The target is a bacterial plasmid stabilization protein.

Target sequence: MITLLAKAERDLRRIGPGPQRGRILAGLRDLDAGSDNLDTKALVGSAPWLRLRVGDYRVLYRDTDSAAGVVHVITRIVHRRELDRAVTTLPEG

Starting nanobody, numbered sequentially along the chain: QVQLVESGGGSVQAGGSLRLSCAASGNISSIKQMGWFRQGPGKEREGVASILTSDGVTYYTDSVKGRFTISQDNAKNTIYLQMNSLKPEDTAMYFCAGGNWTFSGGLYYDLYDYWGRGTQVTVSS

A model of the two together, with the target as the first chain:
């Protein structure tokens, strides 16, 4: 399951409709499906946060468990140039 | 193959109510999320409300919260949109949509694979 938090929804609105939004959302679909072809990494020094790469964009997320399986909680969707700044805004966790 | 058929559109005065229905048929086991989208003249298609078919969790765009209610009848494979306190800015073609994956909190048309033909809602002042 994919859950977008408010900041991630605002990030997607800023990106707006177009091929890049389509690619990001396809990447989230693959994450929901448990695809093993995704470029994911843990964020060093920011456990439990993870990063999914989609082209020039970085999806910041964490995983939590539910009765229905893993939930991927998306907090930010930012251009790679903004990644360091976005990481400073992650909730403590 | 999935077919979505909307009904219940029409014309009402501001402050009025309408109820939209969307009946799903075909390979409906592939549908895990359903929603309502709308498109006004010269505007982009926007999400209105969505429902996860497995647990009934709902999401709404801010402009309709408190006025619109999405619901489902799993026995009939149908979702509804109860629209109360209608405003002229609610005037649009309303589309039913379905997708084969779980996504909470998002009303993005990019995520939906199946679409109805739409039903017109017109709200006059």
């Amino acid at each position: 399951m994919i859950t977008l938090l408010a900041k991630a929804e605002r990030d997607l609105r800023r990106i707006g409709p177009g091929p890049q939004r389509g690619r990001i959302l396809a990447g989230l679909r693959d994450l929901d499906a448990g695809s093993d072809n995704l470029d994911t990494k843990a964020l060093v020094g920011s456990a439990p946060w993870l990063r999914l790469r989609v082209g020039d964009y970085r999806v910041l997320y964490r995983d939590t468990d539910s009765a229905a399986g893993v939930v991927h909680v998306i907090t930010r969707i930012v251009h790679r140039r903004e990644l360091d700044r976005a990481v400073t805004t992650l909730p403590e966790g | 193959q999935v077919q979505l058929v909307e009904s219940g559109g029409g014309s009402v005065q501001a402050g009025g109510s309408l109820r939209l229905s969307c009946a799903a048929s075909g390979n409906i086991s592939s549908i895990k999320q359903m929603g309502w989208f709308r498109q006004g003249p010269g505007k982009e298609r926007e999400g209105v409300a969505s429902i996860l078919t497995s647990d009934g969790v709902t999401y709404y765009t801010d402009s309709v919260k408190g006025r619109f209610t999405i619901s489902q009848d799993n026995a009939k494979n149908t979702i509804y949109l109860q629209m109360n306190s209608l405003k002229p800015e609610d005037t649009a073609m309303y589309f039913c949509a379905g997708g084969n994956w779980t996504f909470s909190g998002g009303l993005y048309y990019d995520l939906y694979d199946y679409w109805g033909r739409g039903t017109q809602v017109t709200v006059s002042s």

All structures and binding outcomes described here are computed, and none has been measured.

## Mutant 1

S104N replaces a binder CDR3 serine that pairs with the backbone of target Ile2 and Leu4 and hydrogen-bonds to Thr3. Calculations indicate a roughly neutral effect on complex formation, so the starting design remains the baseline. Asn104 still bonds to the backbone of target Ile2 and Leu4 and rests against Thr3. Main-chain pairing probably makes this position tolerant.

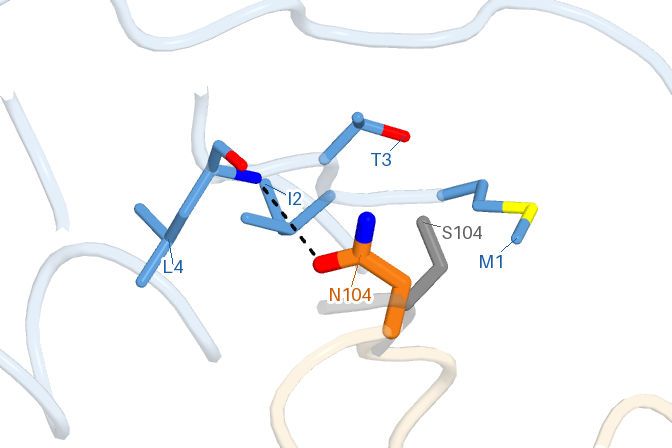
S104N beside target Met1, Ile2, Thr3 and Leu4, with the old side chain gray, the new one orange and target residues blue. The close-ups each come from a single predicted structure, whose polar contacts are dashed; the description keeps to bonds found in a majority of the models.

## Mutant 2

F103N alters a CDR3 residue lying against target Ile2 and Leu4. The mutation lowers predicted affinity and is dropped. No reliable binding geometry emerges; a small polar amide is probably a poor partner for these aliphatic strand residues.

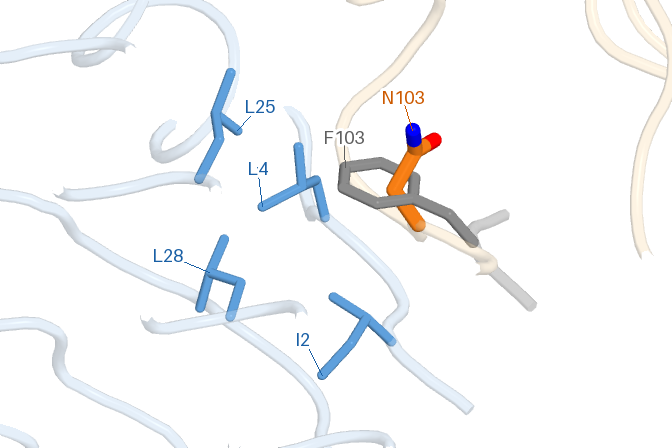
F103N overlaid on the baseline pose, with target Ile2, Leu4, Leu25 and Leu28.

## Mutant 3

S104G/Y109K changes the binder's strand-pairing serine and a CDR3 tyrosine that grazes target Pro17 and Arg21. The pair is predicted to bind far more loosely than the baseline, which stands. The complex cannot be modelled with confidence. Glycine may make the paired backbone too flexible, or lysine may repel target Arg21.

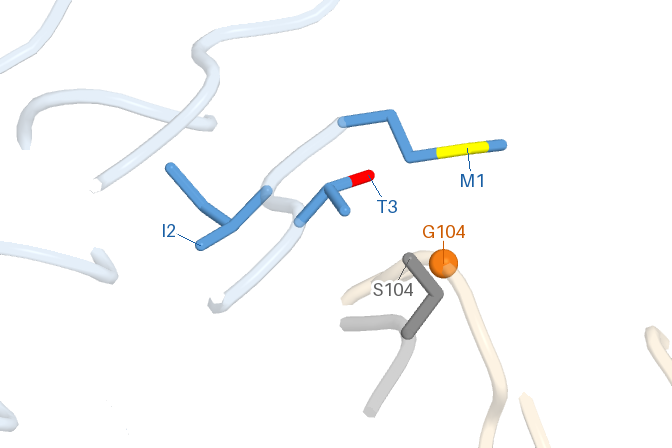
S104G with target Met1, Ile2 and Thr3.

## Mutant 4

In G105D/Y108R, the original CDR3 glycine brushes target Glu9, while the tyrosine bonds to the Glu9 backbone and lies against Leu12, Arg21 and Leu25. Here computed binding falls sharply, and neither mutation is kept. No dependable pose is found. Either could introduce repulsion, aspartate near target Glu9 or arginine near target Arg21, and aromatic packing is also forfeited.

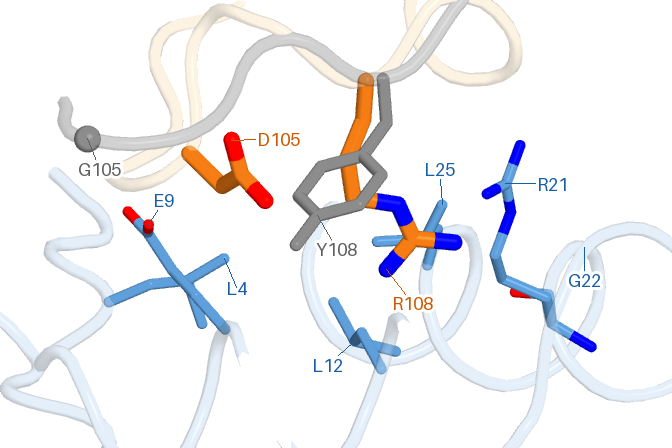
G105D/Y108R overlaid on the baseline pose, with target Glu9, Leu12, Arg21 and Leu25.

## Mutant 5

S104R/D110G/L111I alters the strand-pairing serine and two CDR3 residues touching target Leu25, of which Asp110 also forms a salt bridge with target Arg21. Compared with the baseline, the mutant gives looser predicted binding and is set aside. Its placement is uncertain. Losing the salt bridge is a plausible cause, though not an isolated one.

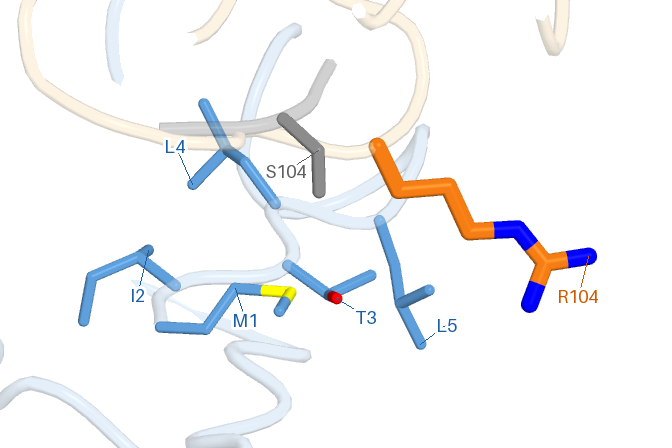
S104R beside the target segment from Met1 to Leu5.

## Mutant 6

T102I/S104N/Y109S/L111M includes CDR3 Thr102, which touches target Met1 and hydrogen-bonds to Ile2 and Asp32. The other residues meet the target's N-terminal strand, Pro17 and Arg21 (lightly), and Leu25, respectively. Calculations indicate little effect on complex formation, and the baseline is unchanged.

Binder Ile102 loses the bonds to target Asp32, and Ser109 makes no lasting contact. Strand pairing persists, however, and binder Met111 stays on target Leu25 while adding a backbone hydrogen bond to Arg29. The lost interactions appear dispensable or compensated.

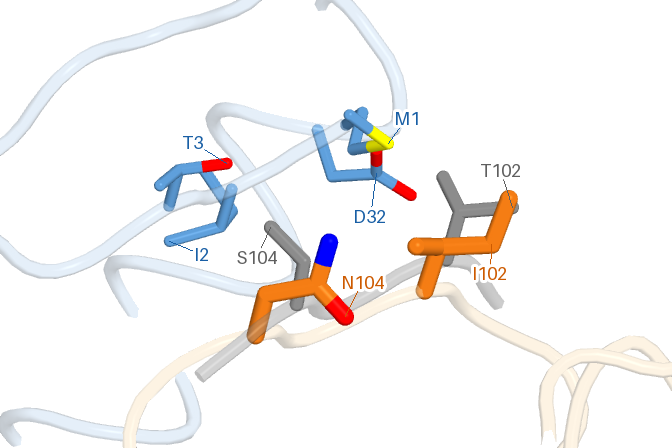
T102I/S104N with target Met1, Ile2, Thr3 and Asp32.

## Mutant 7

S104I/G106L/D110K/L111W changes CDR3 residues that respectively pair with the target strand, skim Glu9, bridge to Arg21 and touch Leu25. The set greatly lowers predicted affinity and is discarded. No convincing complex results. Charge reversal opposite target Arg21 and crowding by larger side chains are both possible causes.

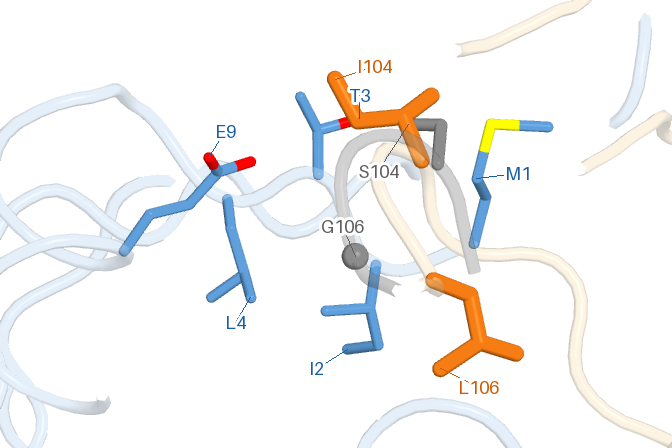
S104I/G106L overlaid on the baseline pose, with target Met1 to Leu4 and Glu9.

## Mutant 8

T102D/F103L/G106T replaces the binder threonine bonded to target Ile2 and Asp32, the phenylalanine on Ile2 and Leu4, and the glycine near Glu9. Binding is expected to be looser than for the baseline, which is retained. The new contacts are undetermined. Aspartate could repel target Asp32, but its effect cannot be separated from the others.

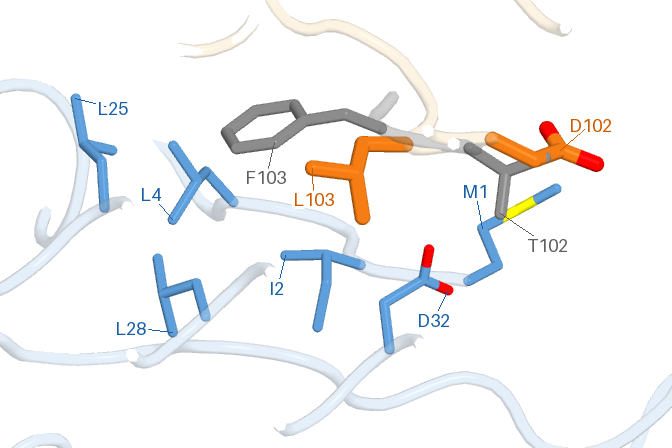
T102D/F103L overlaid on the baseline pose, with target Met1, Ile2, Leu4, Leu25, Leu28 and Asp32.

## Mutant 9

T102P/L111A substitutes the binder threonine contacting target Met1, Ile2 and Asp32, and the leucine against target Leu25. Here predicted binding rises, and the mutant becomes the baseline.

Pro102 has no persistent contact, and Ala111 only grazes target Leu25 and Arg29. Elsewhere, binder Glu44 reaches target Pro17, binder Trp101 bonds to target Asp32, and binder Phe103 meets target Leu12, while binder Ser104 loses its backbone pairing with target Ile2. A stiffer backbone, a smaller side chain or both may let the loop settle differently.

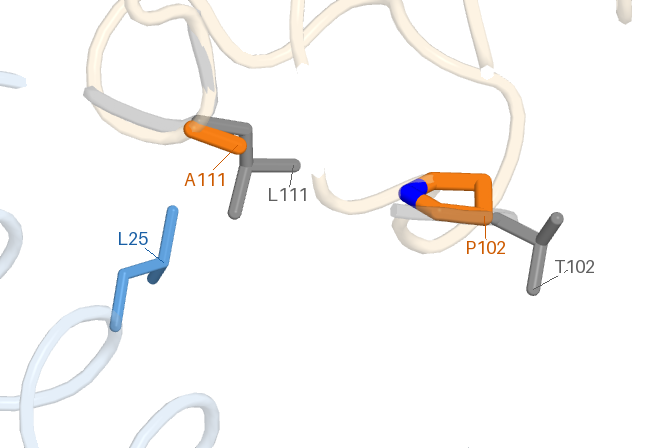
T102P/L111A near target Leu25, with the previous binder overlaid on the new pose.

## Mutant 10

F103I/Y108N replaces two binder aromatics. Phe103 now contacts target Leu4, Leu12, Leu25 and Leu28, while Tyr108 bonds to target Glu9 and covers Leu12, Arg21 and Leu25. Relative to the baseline, the pair produces much looser modelled binding and is rejected. No pose is well supported, possibly because removing both rings leaves the target's leucine patch poorly covered.

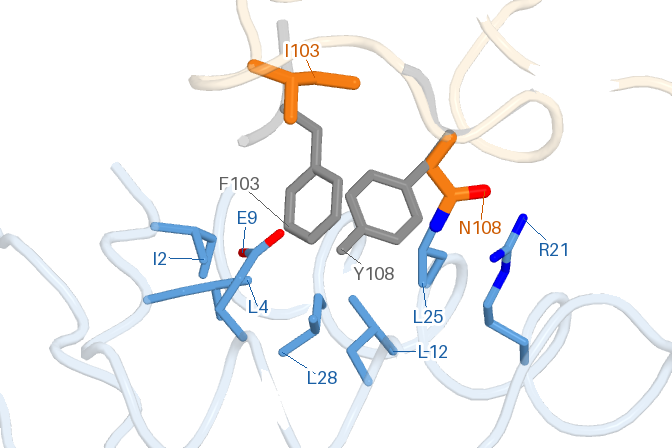
F103I/Y108N overlaid on the baseline pose, with target Leu4, Glu9, Leu12, Arg21, Leu25 and Leu28.

## Mutant 11

Y109S shortens a binder residue that now rests on Pro17 in a target loop. Calculations indicate that it strongly disfavors complex formation, so tyrosine stays. The mutant cannot be placed reliably. Lost ring packing against proline may contribute, but the same mutation was tolerated within mutant 6, so its cost seems to depend on the surrounding sequence.

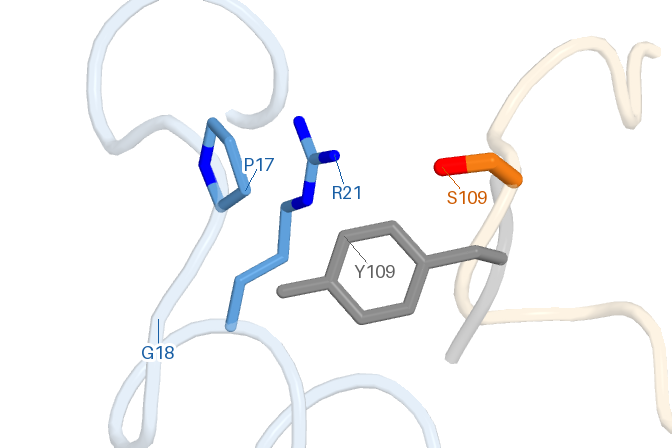
Y109S with target Pro17, Gly18 and Arg21.

## Mutant 12

F103G/S104G removes the binder ring lying among the target leucines and the serine side chain at a position now bonded to target Glu9. This lowers predicted affinity severely, and the baseline holds. The bound geometry is unresolved. Lost hydrophobic packing and the flexibility of consecutive glycines may both contribute.

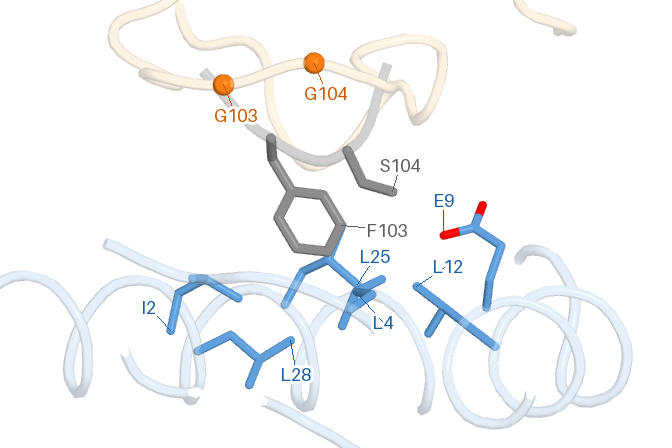
F103G/S104G overlaid on the baseline pose, with target Ile2, Leu4, Glu9, Leu12, Leu25 and Leu28.

## Mutant 13

D110E lengthens the binder residue that bridges to target Arg21 and touches Gly22 and Leu25. The mutant is predicted to bind more tightly than the baseline and replaces it. Glu110 keeps the salt bridge, lies along target Arg21 and Gly22, and bonds to the Gly18 backbone, though it leaves Leu25. The extra methylene probably lets the carboxylate reach the target loop without giving up its charge partner.

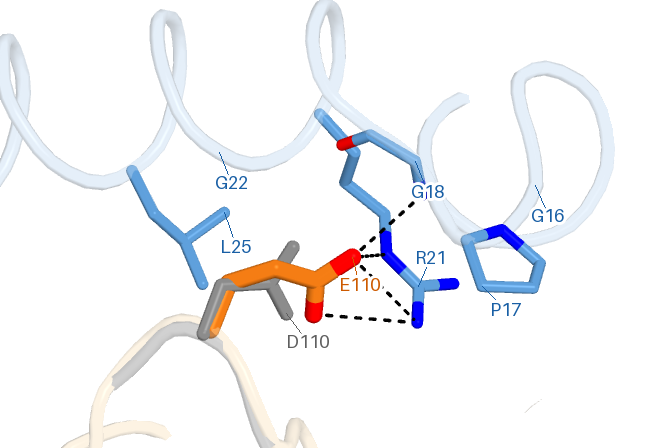
D110E with target Gly16, Pro17, Gly18, Arg21, Gly22 and Leu25.

## Mutant 14

W101F/Y108R changes CDR3 Trp101, which contacts target Leu28 and Arg29 and bonds to Asp32, and Tyr108, which meets target Glu9, Leu12, Arg21 and Leu25. Here computed binding drops steeply, and the pair is not adopted. No trustworthy pose is obtained. As in mutant 4, arginine may be unsuitable beside target Arg21 and the leucines, although losing the indole could also matter.

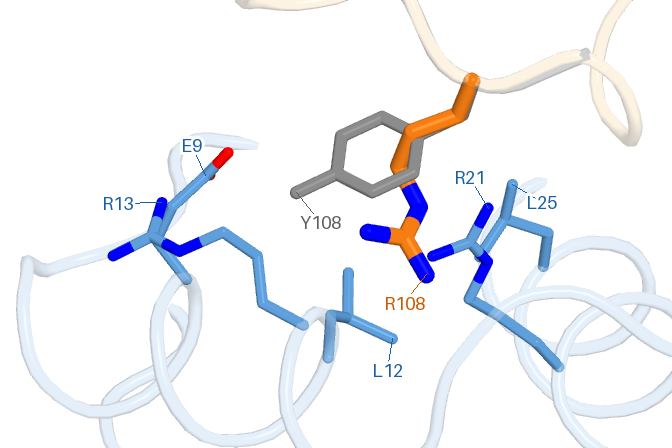
Y108R overlaid on the baseline pose, with target Glu9, Leu12, Arg13, Arg21 and Leu25.

## Mutant 15

F103L/S104K/Y108F/Y109E alters both binder rings on the target leucine patch, the serine bonded to target Glu9, and Tyr109, which touches target Pro17 and bonds to the Gly18 backbone. Compared with the baseline, the set produces tighter predicted binding and is carried forward.

Leu103 contacts target Ile2 and Leu4, while Lys104 pairs with their backbone and lies against Met1 and Thr3. Phe108 loses the hydrogen bond to target Glu9 but keeps its packing and adds Arg13. Glu109 only skims target Pro17, and binder Trp101 gains target Ile2. Renewed strand pairing may explain the gain, although no mutation is isolated. A ring at binder position 109 is evidently unnecessary in this background.

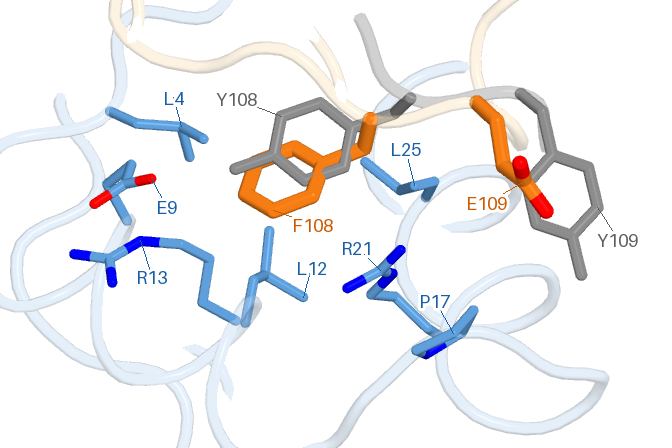
Y108F/Y109E with target Leu4, Glu9, Leu12, Arg13, Pro17, Arg21 and Leu25.

## Mutant 16

D55N neutralizes a binder CDR2 residue with no sustained target contact. Calculations indicate essentially unchanged complex formation, so the baseline keeps aspartate. Asn55 likewise stays off the target, which probably explains the result. Binder Lys104 loses contact with target Met1 at no apparent cost.

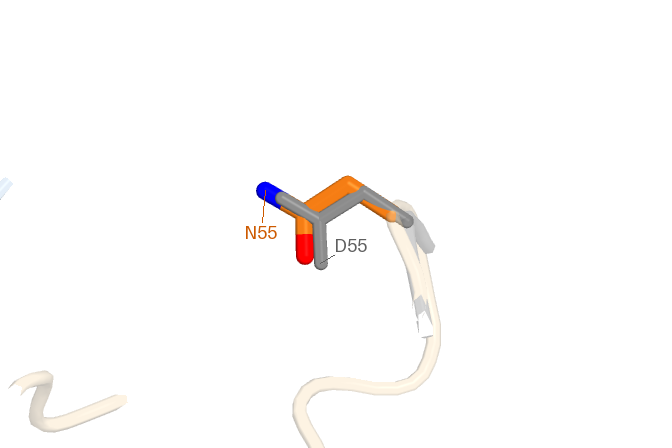
D55N, with no target residue near enough to draw.

## Mutant 17

Q33V/G99Q/L107I changes one CDR1 and two CDR3 residues, none in steady contact with the target. The combination raises predicted affinity and becomes the baseline.

The new side chains also lack stable contacts, so direct interactions do not explain the gain. Binder Leu52, Tyr59 and Trp101 newly meet target Met1, Glu9 and Leu25, respectively, while Trp101 loses its bond to target Asp32. An indirect adjustment of the loops is plausible.

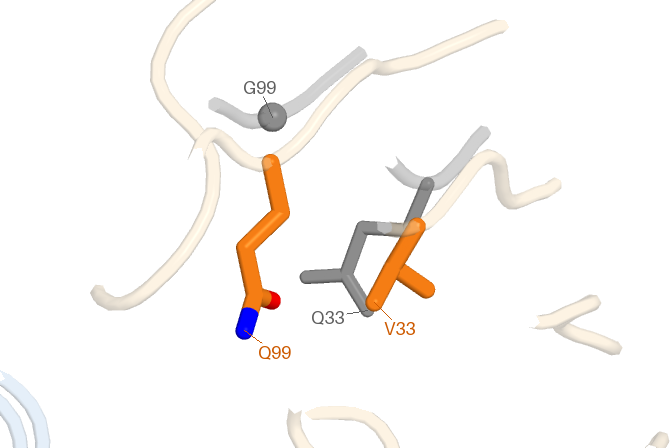
Q33V/G99Q, with no target residue near enough to draw.

## Final design and target preferences

The best design is mutant 17, which carries Q33V/G99Q/T102P/F103L/S104K/L107I/Y108F/Y109E/D110E/L111A. It is predicted to bind far better than the starting nanobody, and its interface is modelled with confidence.

Final sequence: QVQLVESGGGSVQAGGSLRLSCAASGNISSIKVMGWFRQGPGKEREGVASILTSDGVTYYTDSVKGRFTISQDNAKNTIYLQMNSLKPEDTAMYFCAGQNWPLKGGIFEEAYDYWGRGTQVTVSS

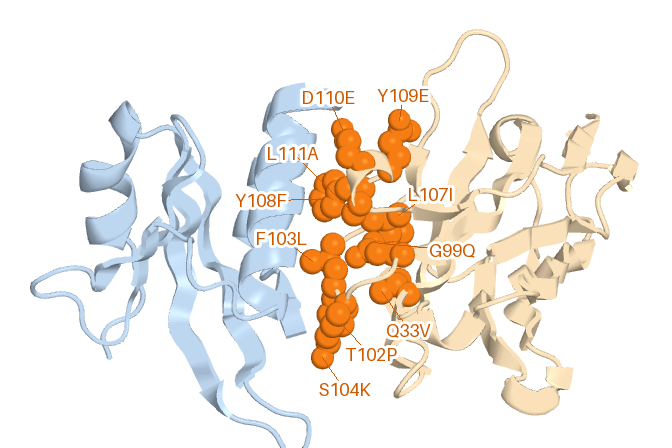
The final complex, with the target pale blue, the binder pale orange and side chains that differ from the start as orange spheres.

The predictions favor a CDR3 that pairs with the target's N-terminal strand and covers the adjacent hydrophobic helix surfaces. Binder Pro102 and Lys104 supply the backbone pairing, and position 104 accommodates serine, asparagine or lysine in suitable backgrounds. Hydrophobic coverage comes from binder Trp101 on target Ile2, Leu25, Leu28 and Arg29, from leucine or phenylalanine at 103 against the target strand, and from an aromatic ring at 108 over target Leu12, Arg21 and Leu25. Alanine suffices at binder position 111 alongside Pro102.

Acidic binder residues complement the target's arginines. Position 110 bridges to Arg21, with glutamate preferred to aspartate, and Asp113, which was never varied, bridges to Arg29. CDR2 Leu52 and Tyr59 add contacts with target Met1 and Glu9.

The predictions disfavor asparagine at binder position 103 and, in a background where Tyr109 rests on target Pro17, serine alone at 109. Evidence from combined mutations also argues against glycine at 103 or 104, arginine or asparagine at 108, loss of the negative charge at 110, and acidic residues facing target Glu9 or Asp32.